# Nanobody design against an ASCH domain-containing protein from Lentisphaerota

Target sequence: MKVLSVRQPWAWLIVSGFKNIENRTWKTDYRGELFIHASQGFDWTALEWLEQFWEYQTLVCRHFGIRGPSITMRKEEFGAIVGYADLTDCVRNANSIWAMPGCWHWELHRALQLAPIQMKGRLGIFEIPEPEALR

Starting nanobody (the binder, numbered sequentially along the chain): QVQLQESGGGLVQAGGSLRLSCAASGIDVRSVFSAWYRQTPGKQRERIAIINRRGSTQYVDSVKGRFTISRDDAKNTMYLQMNSLIPEDTAVYYCNLATFINLIEKHFWGRGTQVTVSS

The predicted pose of the binder on its target:
């Protein structure tokens, strides 16, 4: 299995099928199934960016139980594989609101959410054996 | 119904300036991401400038310092001021408005306007 670590809430937005772009400063030639590992941290700048899209900000805050600086729900969705998507392209010019300027845009399709599988993340795309829970 | 009407393209000498306009109806420019794209024959459209809903702007390196994206909320119009034009800026320029409607990303495109920069 090919795996990429992503901070929440971006990981959840990807595996739920809302966010179709992963932004990275580096490109990849890998194409195919990419499992999404949600890292331990929450990216609070995501909530600031989502203020301009209140429906998404509300959705994220409700899912994680955000109360001020605290996360009160879905703690099992950190440090865990939370789903997968198909990595179909890696470009600099993706036509999406999710595509940040100055990044490589990893285009993701056919996202699927999984029950969380706890594991330690690693830098870059890393490979693991298929966990028995996915059989 | 969303409609975008572009104007301001044409022929200009190198070193000259043009101002492109994109008048919008059926959608509020305050509620969208706005962008200018350009396309040369045989290539994919490139996004060259964006202005987000909060007025923050970003540009590709090839136009940074020469082009300025802006909007006039009262006129519901987006602009691209193009200064110090060079022949490599010759392209069809498209305005693009983007937003989420019921969590679904939607894009609206102008028909494009030709900019030709002669040496």
């Amino acid at each position: 299995m090919k795996v990429l670590s992503v901070r929440q809430p971006w990981a959840w937005l990807i595996v739920s099928g809302f966010k179709n772009i992963e932004n990275r400063t580096w490109k990849t030639d890998y194409r195919g199934e990419l499992f999404i590992h949600a890292s331990q941290g929450f990216d609070w700048t995501a909530l600031e960016w989502l203020e301009q899209f209140w429906e998404y900000q509300t959705l994220v805050c409700r899912h994680f139980g955000i109360r001020g600086p605290s996360i009160t729900m879905r703690k099992e969705e950190f440090g865990a594989i939370v789903g997968y998507a198909d990595l179909t392209d890696c470009v600099r010019n993706a036509n999406s609101i999710w595509a940040m300027p100055g990044c490589w845009h990893w285009e993701l399709h056919r996202a699927l959410q999984l029950a969380p599988i706890q594991m330690k993340g690693r830098l870059g795309i890393f490979e693991i054996p298929e966990p028995e829970a996915l059989r | 119904q969303v409609q975008l009407q572009e104007s301001g393209g044409g022929l200009v000498q190198a070193g000259g300036s043009l101002r492109l306009s994109c008048a919008a109806s059926g959608i509020d420019v305050r509620s969208v991401f706005s962008a200018w794209y350009r396309q040369t024959p045989g290539k994919q459209r490139e996004r060259i400038a964006i202005i987000n809903r909060r007025g923050s702007t970003q540009y590709v390196d090839s136009v940074k310092g020469r082009f300025t994206i802006s909007r006039d909320d009262a006129k519901n119009t987006m602009y691209l001021q193009m200064n110090s034009l060079i022949p490599e800026d010759t392209a069809v320029y498209y305005c693009n408005l983007a937003t989420f409607i019921n969590l679904i990303e939607k894009h609206f495109w102008g028909r494009g306007t030709q900019v030709t920069v002669s040496s």

All structures and binding effects described here are computed predictions, and none has been measured.

## Leu103→Phe + His107→Phe

This design mutates the binder's CDR3 with Leu103→Phe + His107→Phe, and it comes out behind the starting nanobody in the prediction. Phe103 keeps the leucine's contacts with target Phe18, Glu55 and Tyr56 and also reaches Leu59. Phe107 still lies against target Asn95 but cannot form the histidine's hydrogen bond to it. That lost bond may be the cost, although binder Glu105 gains one to target Asn20.

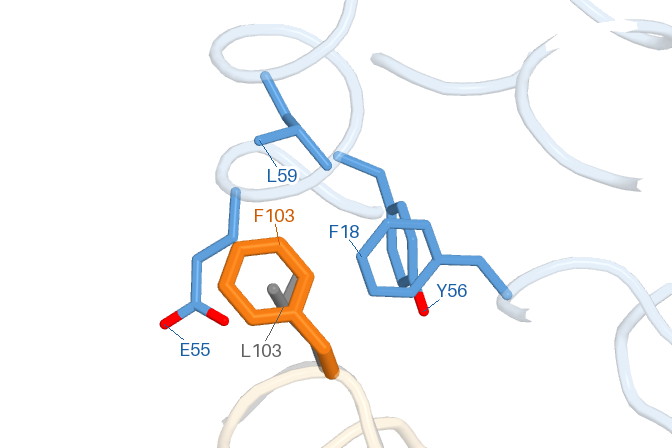
Leu103→Phe beside target Phe18, Glu55, Tyr56 and Leu59, with the old side chain in gray, the new one in orange and target residues in blue. Only one of the repeated predictions is pictured each time, with dashes for its possible hydrogen bonds; some don't hold up in repeat predictions, and the text doesn't count them.

## Leu103→Phe

On its own, Leu103→Phe ranks about level with the starting nanobody, which remains the current lead. The ring again adds target Leu59, and the backbone hydrogen bond to target Tyr56 persists. This largely hydrophobic patch seems to accept either side chain, which points to His107→Phe as the source of the previous loss.

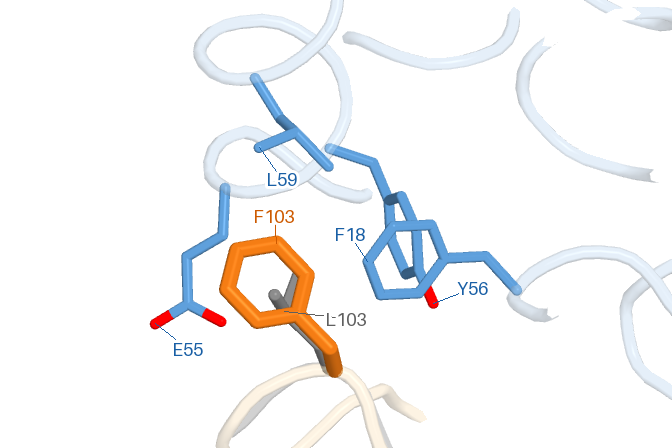
Leu103→Phe with target Phe18, Glu55, Tyr56 and Leu59.

## Glu105→Asp

With Glu105→Asp in CDR3, predicted affinity decreases sharply. The glutamate rests against target Ser96 and Ile97, hydrogen bonding to the serine and to the isoleucine's backbone. Aspartate has the same charge but is one methylene shorter, so it may fall short of these partners. The mutant has no reliable modelled complex in which to check this.

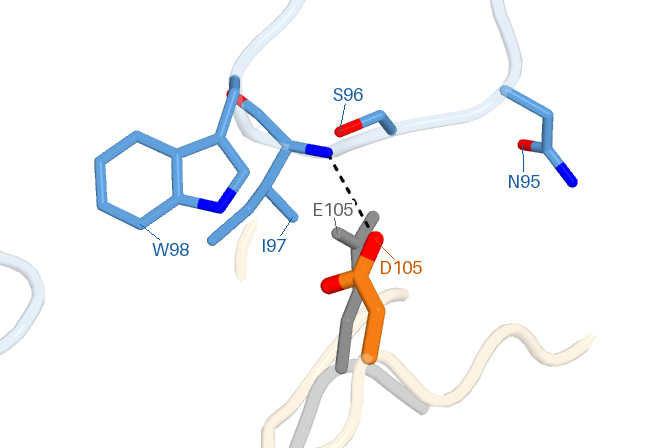
Glu105→Asp near target Asn95, Ser96, Ile97 and Trp98.

## Arg54→Phe + Phe100→Asp

Arg54→Phe in CDR2 + Phe100→Asp in CDR3 gives a large predicted loss, and the binder cannot be placed with confidence. In the current lead, Arg54 forms a salt bridge with target Glu51, while Phe100 sits among target Phe53, Tyr56, Ile97 and Trp98. One mutation removes a charge pair and the other brings a charge to a hydrophobic cluster, so either could be responsible.

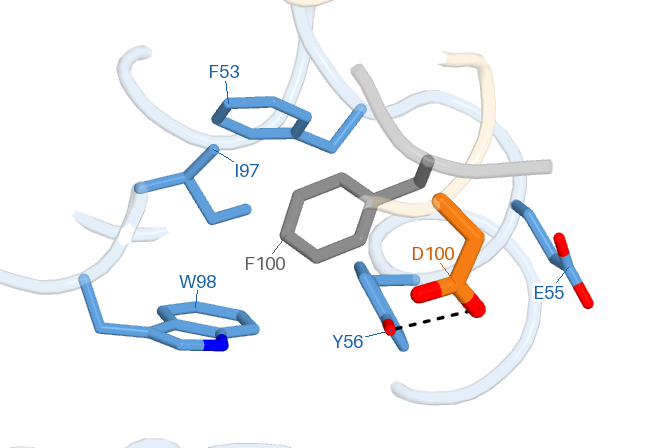
Phe100→Asp among target Phe53, Tyr56, Ile97 and Trp98.

## Gln58→Asn + Leu103→Phe

The design with Gln58→Asn in CDR2 + Leu103→Phe ranks better and becomes the current lead, carrying both mutations forward. Asn58 touches target Pro101 as the glutamine did, and Phe103 extends to target Leu59. Since Leu103→Phe alone was neutral, the gain probably comes from the shorter amide at 58, by itself or together with the ring. The contacts do not show why.

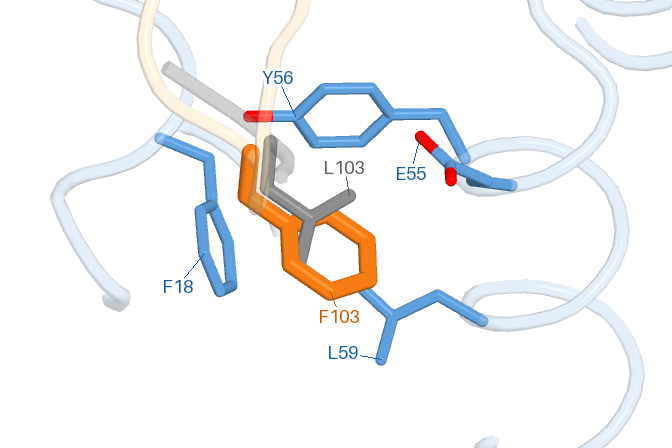
Leu103→Phe against target Phe18, Glu55, Tyr56 and Leu59.

## His107→Phe

Adding His107→Phe to the current lead decreases predicted affinity. Here the histidine only grazes target Asn95 and Ser96, and the phenylalanine settles against Asn95, a polar partner for a nonpolar ring.

Nearby contacts shift too. Binder Arg47, in the framework, trades a backbone hydrogen bond with target Ser96 for one with Ala94. Binder Glu105 gains a bond to target Asn20 but loses its packing against Ile97. This rearrangement may outweigh whatever the ring adds.

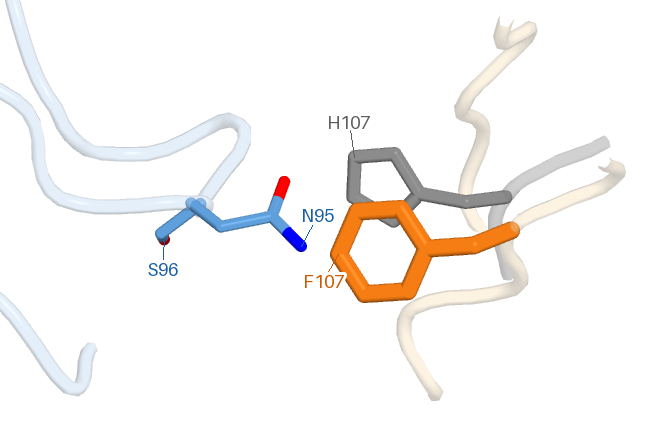
His107→Phe next to target Asn95 and Ser96.

## Arg53→Asn + Phe100→Trp

Arg53→Asn in CDR2 + Phe100→Trp comes out far behind in the prediction, with no dependable binding mode. The arginine lies along target Gln52 and hydrogen bonds to its backbone, a reach that asparagine may lack. Tryptophan could also be too bulky for the cluster of target Phe53, Tyr56, Ile97 and Trp98. This design cannot separate the two effects.

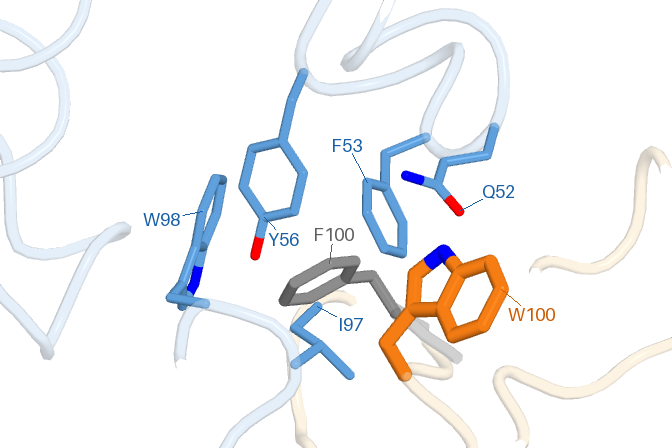
Phe100→Trp with target Gln52, Phe53, Tyr56, Ile97 and Trp98.

## Phe33→Leu

Phe33→Leu in CDR1 brings a predicted gain and is kept in the current lead. The phenylalanine touched target Phe53 and Ile97, whereas the leucine touches only Ile97. Meanwhile, binder Asn102 gains a backbone hydrogen bond to target Glu55. A smaller hydrophobic side chain of this shape may let the neighboring CDR3 settle more closely onto the target.

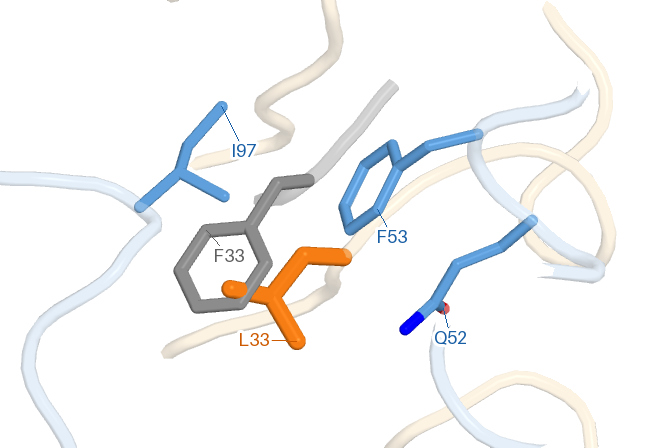
Phe33→Leu near target Gln52, Phe53 and Ile97.

## Glu105→Gln

Predicted affinity decreases steeply with Glu105→Gln, and no credible complex emerges. In the current lead, the glutamate lies against target Ser96 and Ile97 and accepts a hydrogen bond from the Ile97 backbone. Glutamine matches its length but replaces the carboxylate with a neutral amide. Taken with the aspartate result, this suggests that the site needs both the reach and the charged acceptor.

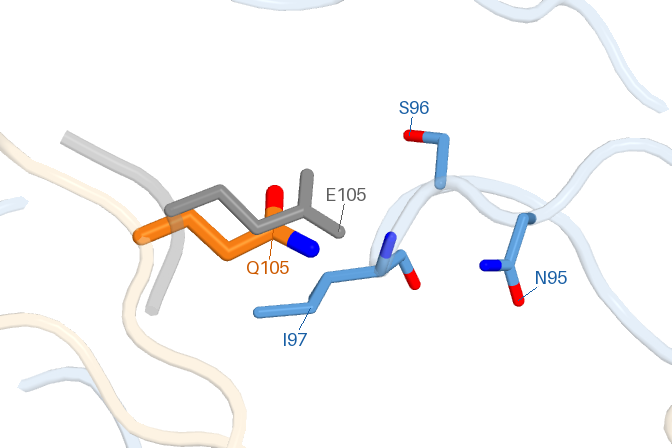
Glu105→Gln laid onto the earlier design's pose, beside target Asn95, Ser96 and Ile97.

## Arg54→Tyr + Asn102→Arg

The pair Arg54→Tyr + Asn102→Arg ranks far worse than the current lead and leaves the binder's position uncertain. Arg54 forms salt bridges with target Glu48 and Glu51, which a neutral tyrosine cannot reproduce. Asn102, in CDR3, bonds to target Glu55 through the backbone, and a long arginine might disturb that arrangement. Losing the charge pairs is a plausible cause, but neither mutation is tested alone.

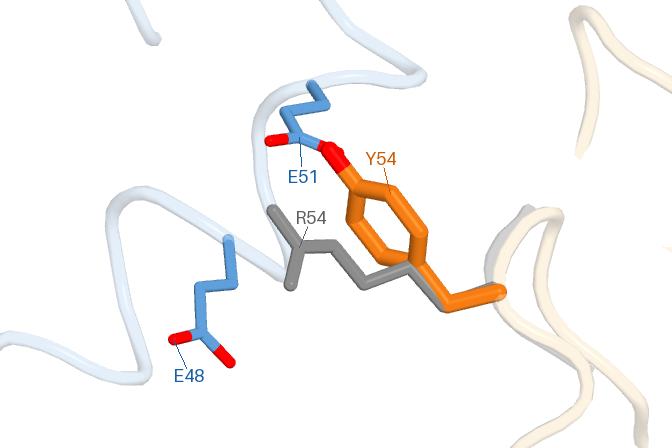
Arg54→Tyr laid onto the earlier design's pose, with target Glu48 and Glu51.

## Phe100→Met + Phe103→Ile

A large predicted loss follows Phe100→Met + Phe103→Ile, and the modelled complex is too uncertain to interpret. Phe100 occupies the target's aromatic cluster, while Phe103 covers target Phe18, Glu55, Tyr56 and Leu59, with backbone hydrogen bonds to Glu55 and Tyr56. Both replacements are hydrophobic, so that property alone appears insufficient. Methionine lacks a flat ring, and isoleucine, unlike the tolerated leucine, branches next to the backbone.

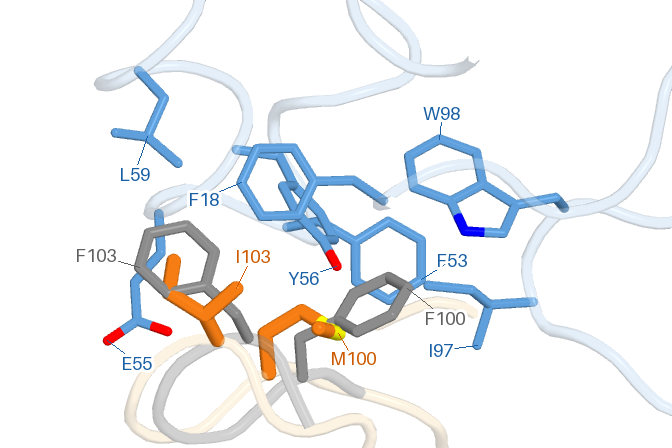
Phe100→Met + Phe103→Ile with target Phe18, Phe53, Tyr56, Leu59, Ile97 and Trp98.

## Phe100→Leu

Phe100→Leu puts the design far behind the current lead in the prediction. Leucine still meets target Phe53, Tyr56 and Ile97 but no longer reaches Trp98. Binder Ala98 also loses target Ile97, binder Asn58 loses target Pro101, and binder Asn102 loses its bond to target Glu55.

New contacts elsewhere, such as binder Gln44 with target Asn93, do not compensate. The full ring seems necessary to fill the cluster and hold CDR3 in place.

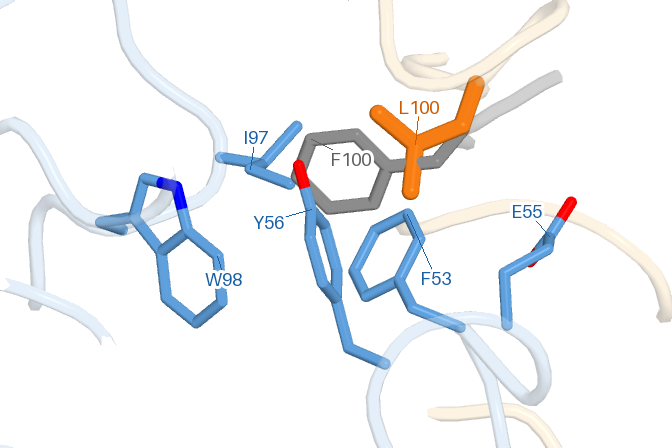
Phe100→Leu among target Phe53, Tyr56, Ile97 and Trp98.

## Leu33→Tyr + Glu105→Thr

With Leu33→Tyr + Glu105→Thr, the design ranks much worse and has no trustworthy placement on the target. Both original side chains touch target Ile97. Tyrosine restores bulk where leucine outperformed phenylalanine, and threonine has neither the length nor the charge of glutamate. The earlier results at 105 make threonine a likely contributor, though the tyrosine's share is unknown.

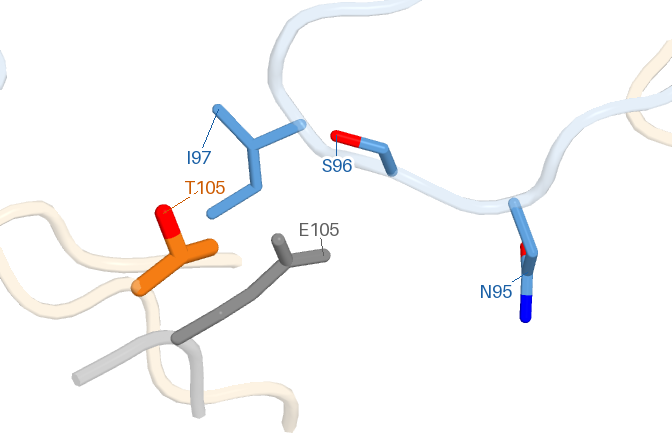
Glu105→Thr laid onto the earlier design's pose, near target Asn95, Ser96 and Ile97.

## Phe100→Trp

As a single mutation, Phe100→Trp greatly decreases predicted affinity. The indole keeps target Phe53 and Tyr56, picks up Gln52 and hydrogen bonds to Glu55, but it gives up Ile97 and Trp98. As with leucine, binder Ala98 loses target Ile97 and binder Asn102 loses its bond to target Glu55. The larger ring apparently cannot sit where phenylalanine does, bridging the target's helix and the loop carrying Trp98.

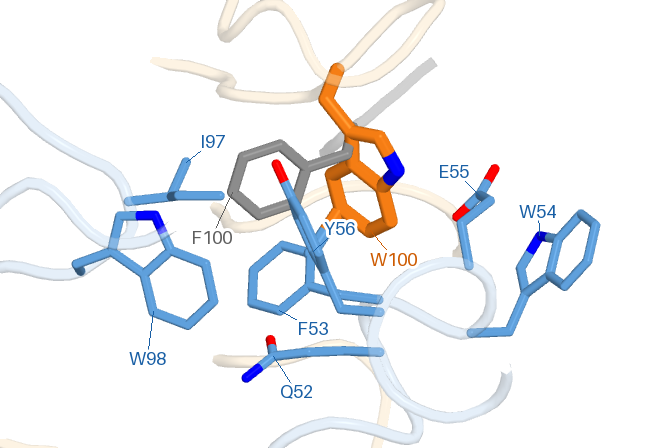
Phe100→Trp with target Gln52, Phe53, Glu55, Tyr56, Ile97 and Trp98.

## Ala98→Ile + Phe103→Ser

Ala98→Ile + Phe103→Ser, both in CDR3, produces a heavy predicted loss without a well-defined complex. The small alanine touches target Ile97, and a branched replacement may crowd that contact. Serine gives up the nonpolar surface that Phe103 presents to target Phe18, Tyr56 and Leu59. Either change, or both, could account for the result.

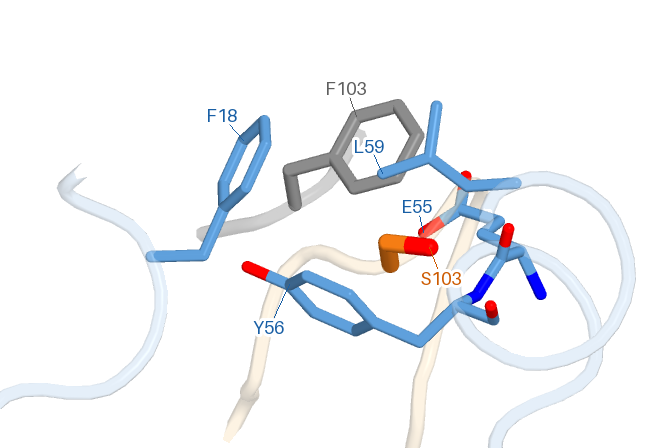
Phe103→Ser laid onto the earlier design's pose, with target Phe18, Glu55, Tyr56 and Leu59.

## His107→Phe

Made in the current lead, which now carries Leu33, His107→Phe comes out ahead in the prediction and is carried forward. The histidine only brushes target Asn95 and Ile97. The phenylalanine rests against Ile97, while binder Leu33 gives up its own contact with that residue.

In both earlier designs with this mutation, binder position 33 was phenylalanine and the new ring lay against target Asn95. Leu33 plausibly leaves room for it to reach a hydrophobic partner instead, so a mutation that loses in one background can gain in another.

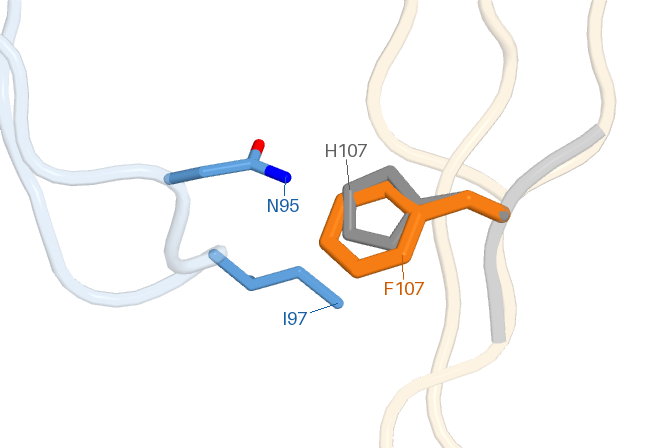
His107→Phe beside target Asn95 and Ile97.

## Leu33→Ile

Leu33→Ile ranks far worse than the current lead. Leucine now touches target Phe53, and isoleucine does the same, so the direct contact does not explain the loss. Farther away, binder Arg47 loses its hydrogen bonds to the backbone of target Ser96 and Ala99, along with its contact with Pro101. Binder Arg53 gains contacts with target Gln52, and binder Glu105 bonds to target Asn20. Branching next to the backbone may shift the binder enough to detach Arg47.

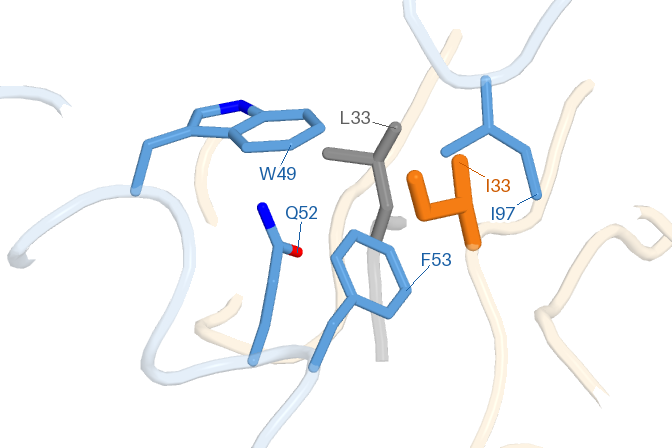
Leu33→Ile near target Trp49, Gln52, Phe53 and Ile97.

## Phe100→Leu

With Phe107 in place, Phe100→Leu gives a large predicted loss, and the current lead is unchanged. Leucine again keeps target Phe53, Tyr56 and Ile97 but misses Trp98, and binder Ala98 and Asn102 lose the same contacts as before. The salt bridge from binder Asp61 to target Arg92 also disappears, while binder Phe107 gains contact with target Asn95. The ring at 107 does not appear to make up for a missing ring at 100.

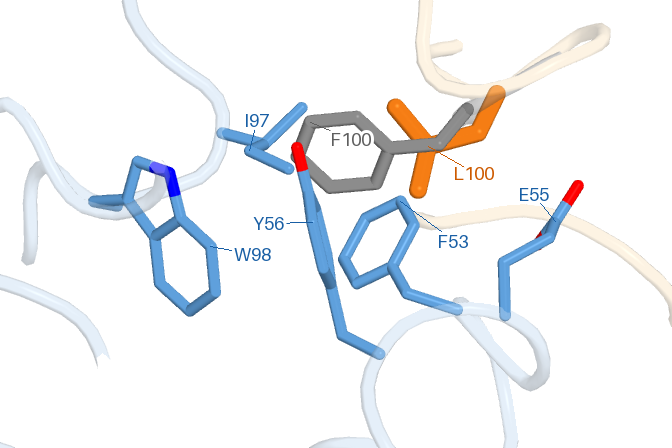
Phe100→Leu with target Phe53, Glu55, Tyr56, Ile97 and Trp98.

## The resulting nanobody

The best design overall carries Phe33→Leu + Gln58→Asn + Leu103→Phe + His107→Phe. It ranks far better than the starting nanobody, and its interface is predicted with confidence.

Final sequence: QVQLQESGGGLVQAGGSLRLSCAASGIDVRSVLSAWYRQTPGKQRERIAIINRRGSTNYVDSVKGRFTISRDDAKNTMYLQMNSLIPEDTAVYYCNLATFINFIEKFFWGRGTQVTVSS

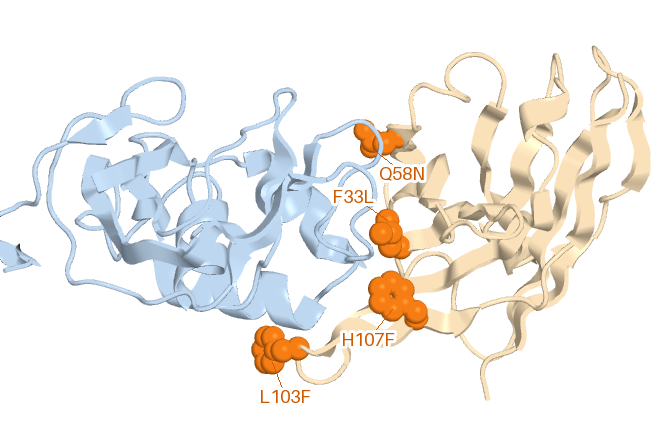
The whole final complex, with the target in pale blue, the binder in pale orange and the side chains that differ from the start as orange spheres.

## What the target wants from a binder

The predictions favor an interface built around binder Phe100 and Glu105. Phenylalanine at 100 spans target Phe53, Tyr56, Ile97 and Trp98, and both the smaller leucine and the larger tryptophan lose heavily. Glutamate at 105 hydrogen bonds to target Ser96 and the Ile97 backbone, and neither shortening it nor neutralizing it is tolerated.

Around this core, the predictions favor leucine at binder position 33 over phenylalanine or isoleucine, and phenylalanine at 107 once Leu33 is present. Position 103 accepts leucine or phenylalanine against target Phe18 and Tyr56. Asparagine at 58, beside target Met100 and Pro101, is favored in combination with Phe103.

The modelled polar contacts also look worth preserving: binder Arg47 with the backbone of target Ser96 and Ala99, binder Arg54 with target Glu48 and Glu51, and binder Asp61 with target Arg92. Aromatics at binder position 54, a bulkier residue at 98, and serine or isoleucine at 103 appear only in losing pairs, so the case against them is weaker. The clearest things to avoid are changes to binder Phe100 or Glu105 and isoleucine at 33, where even conservative swaps bring large predicted losses.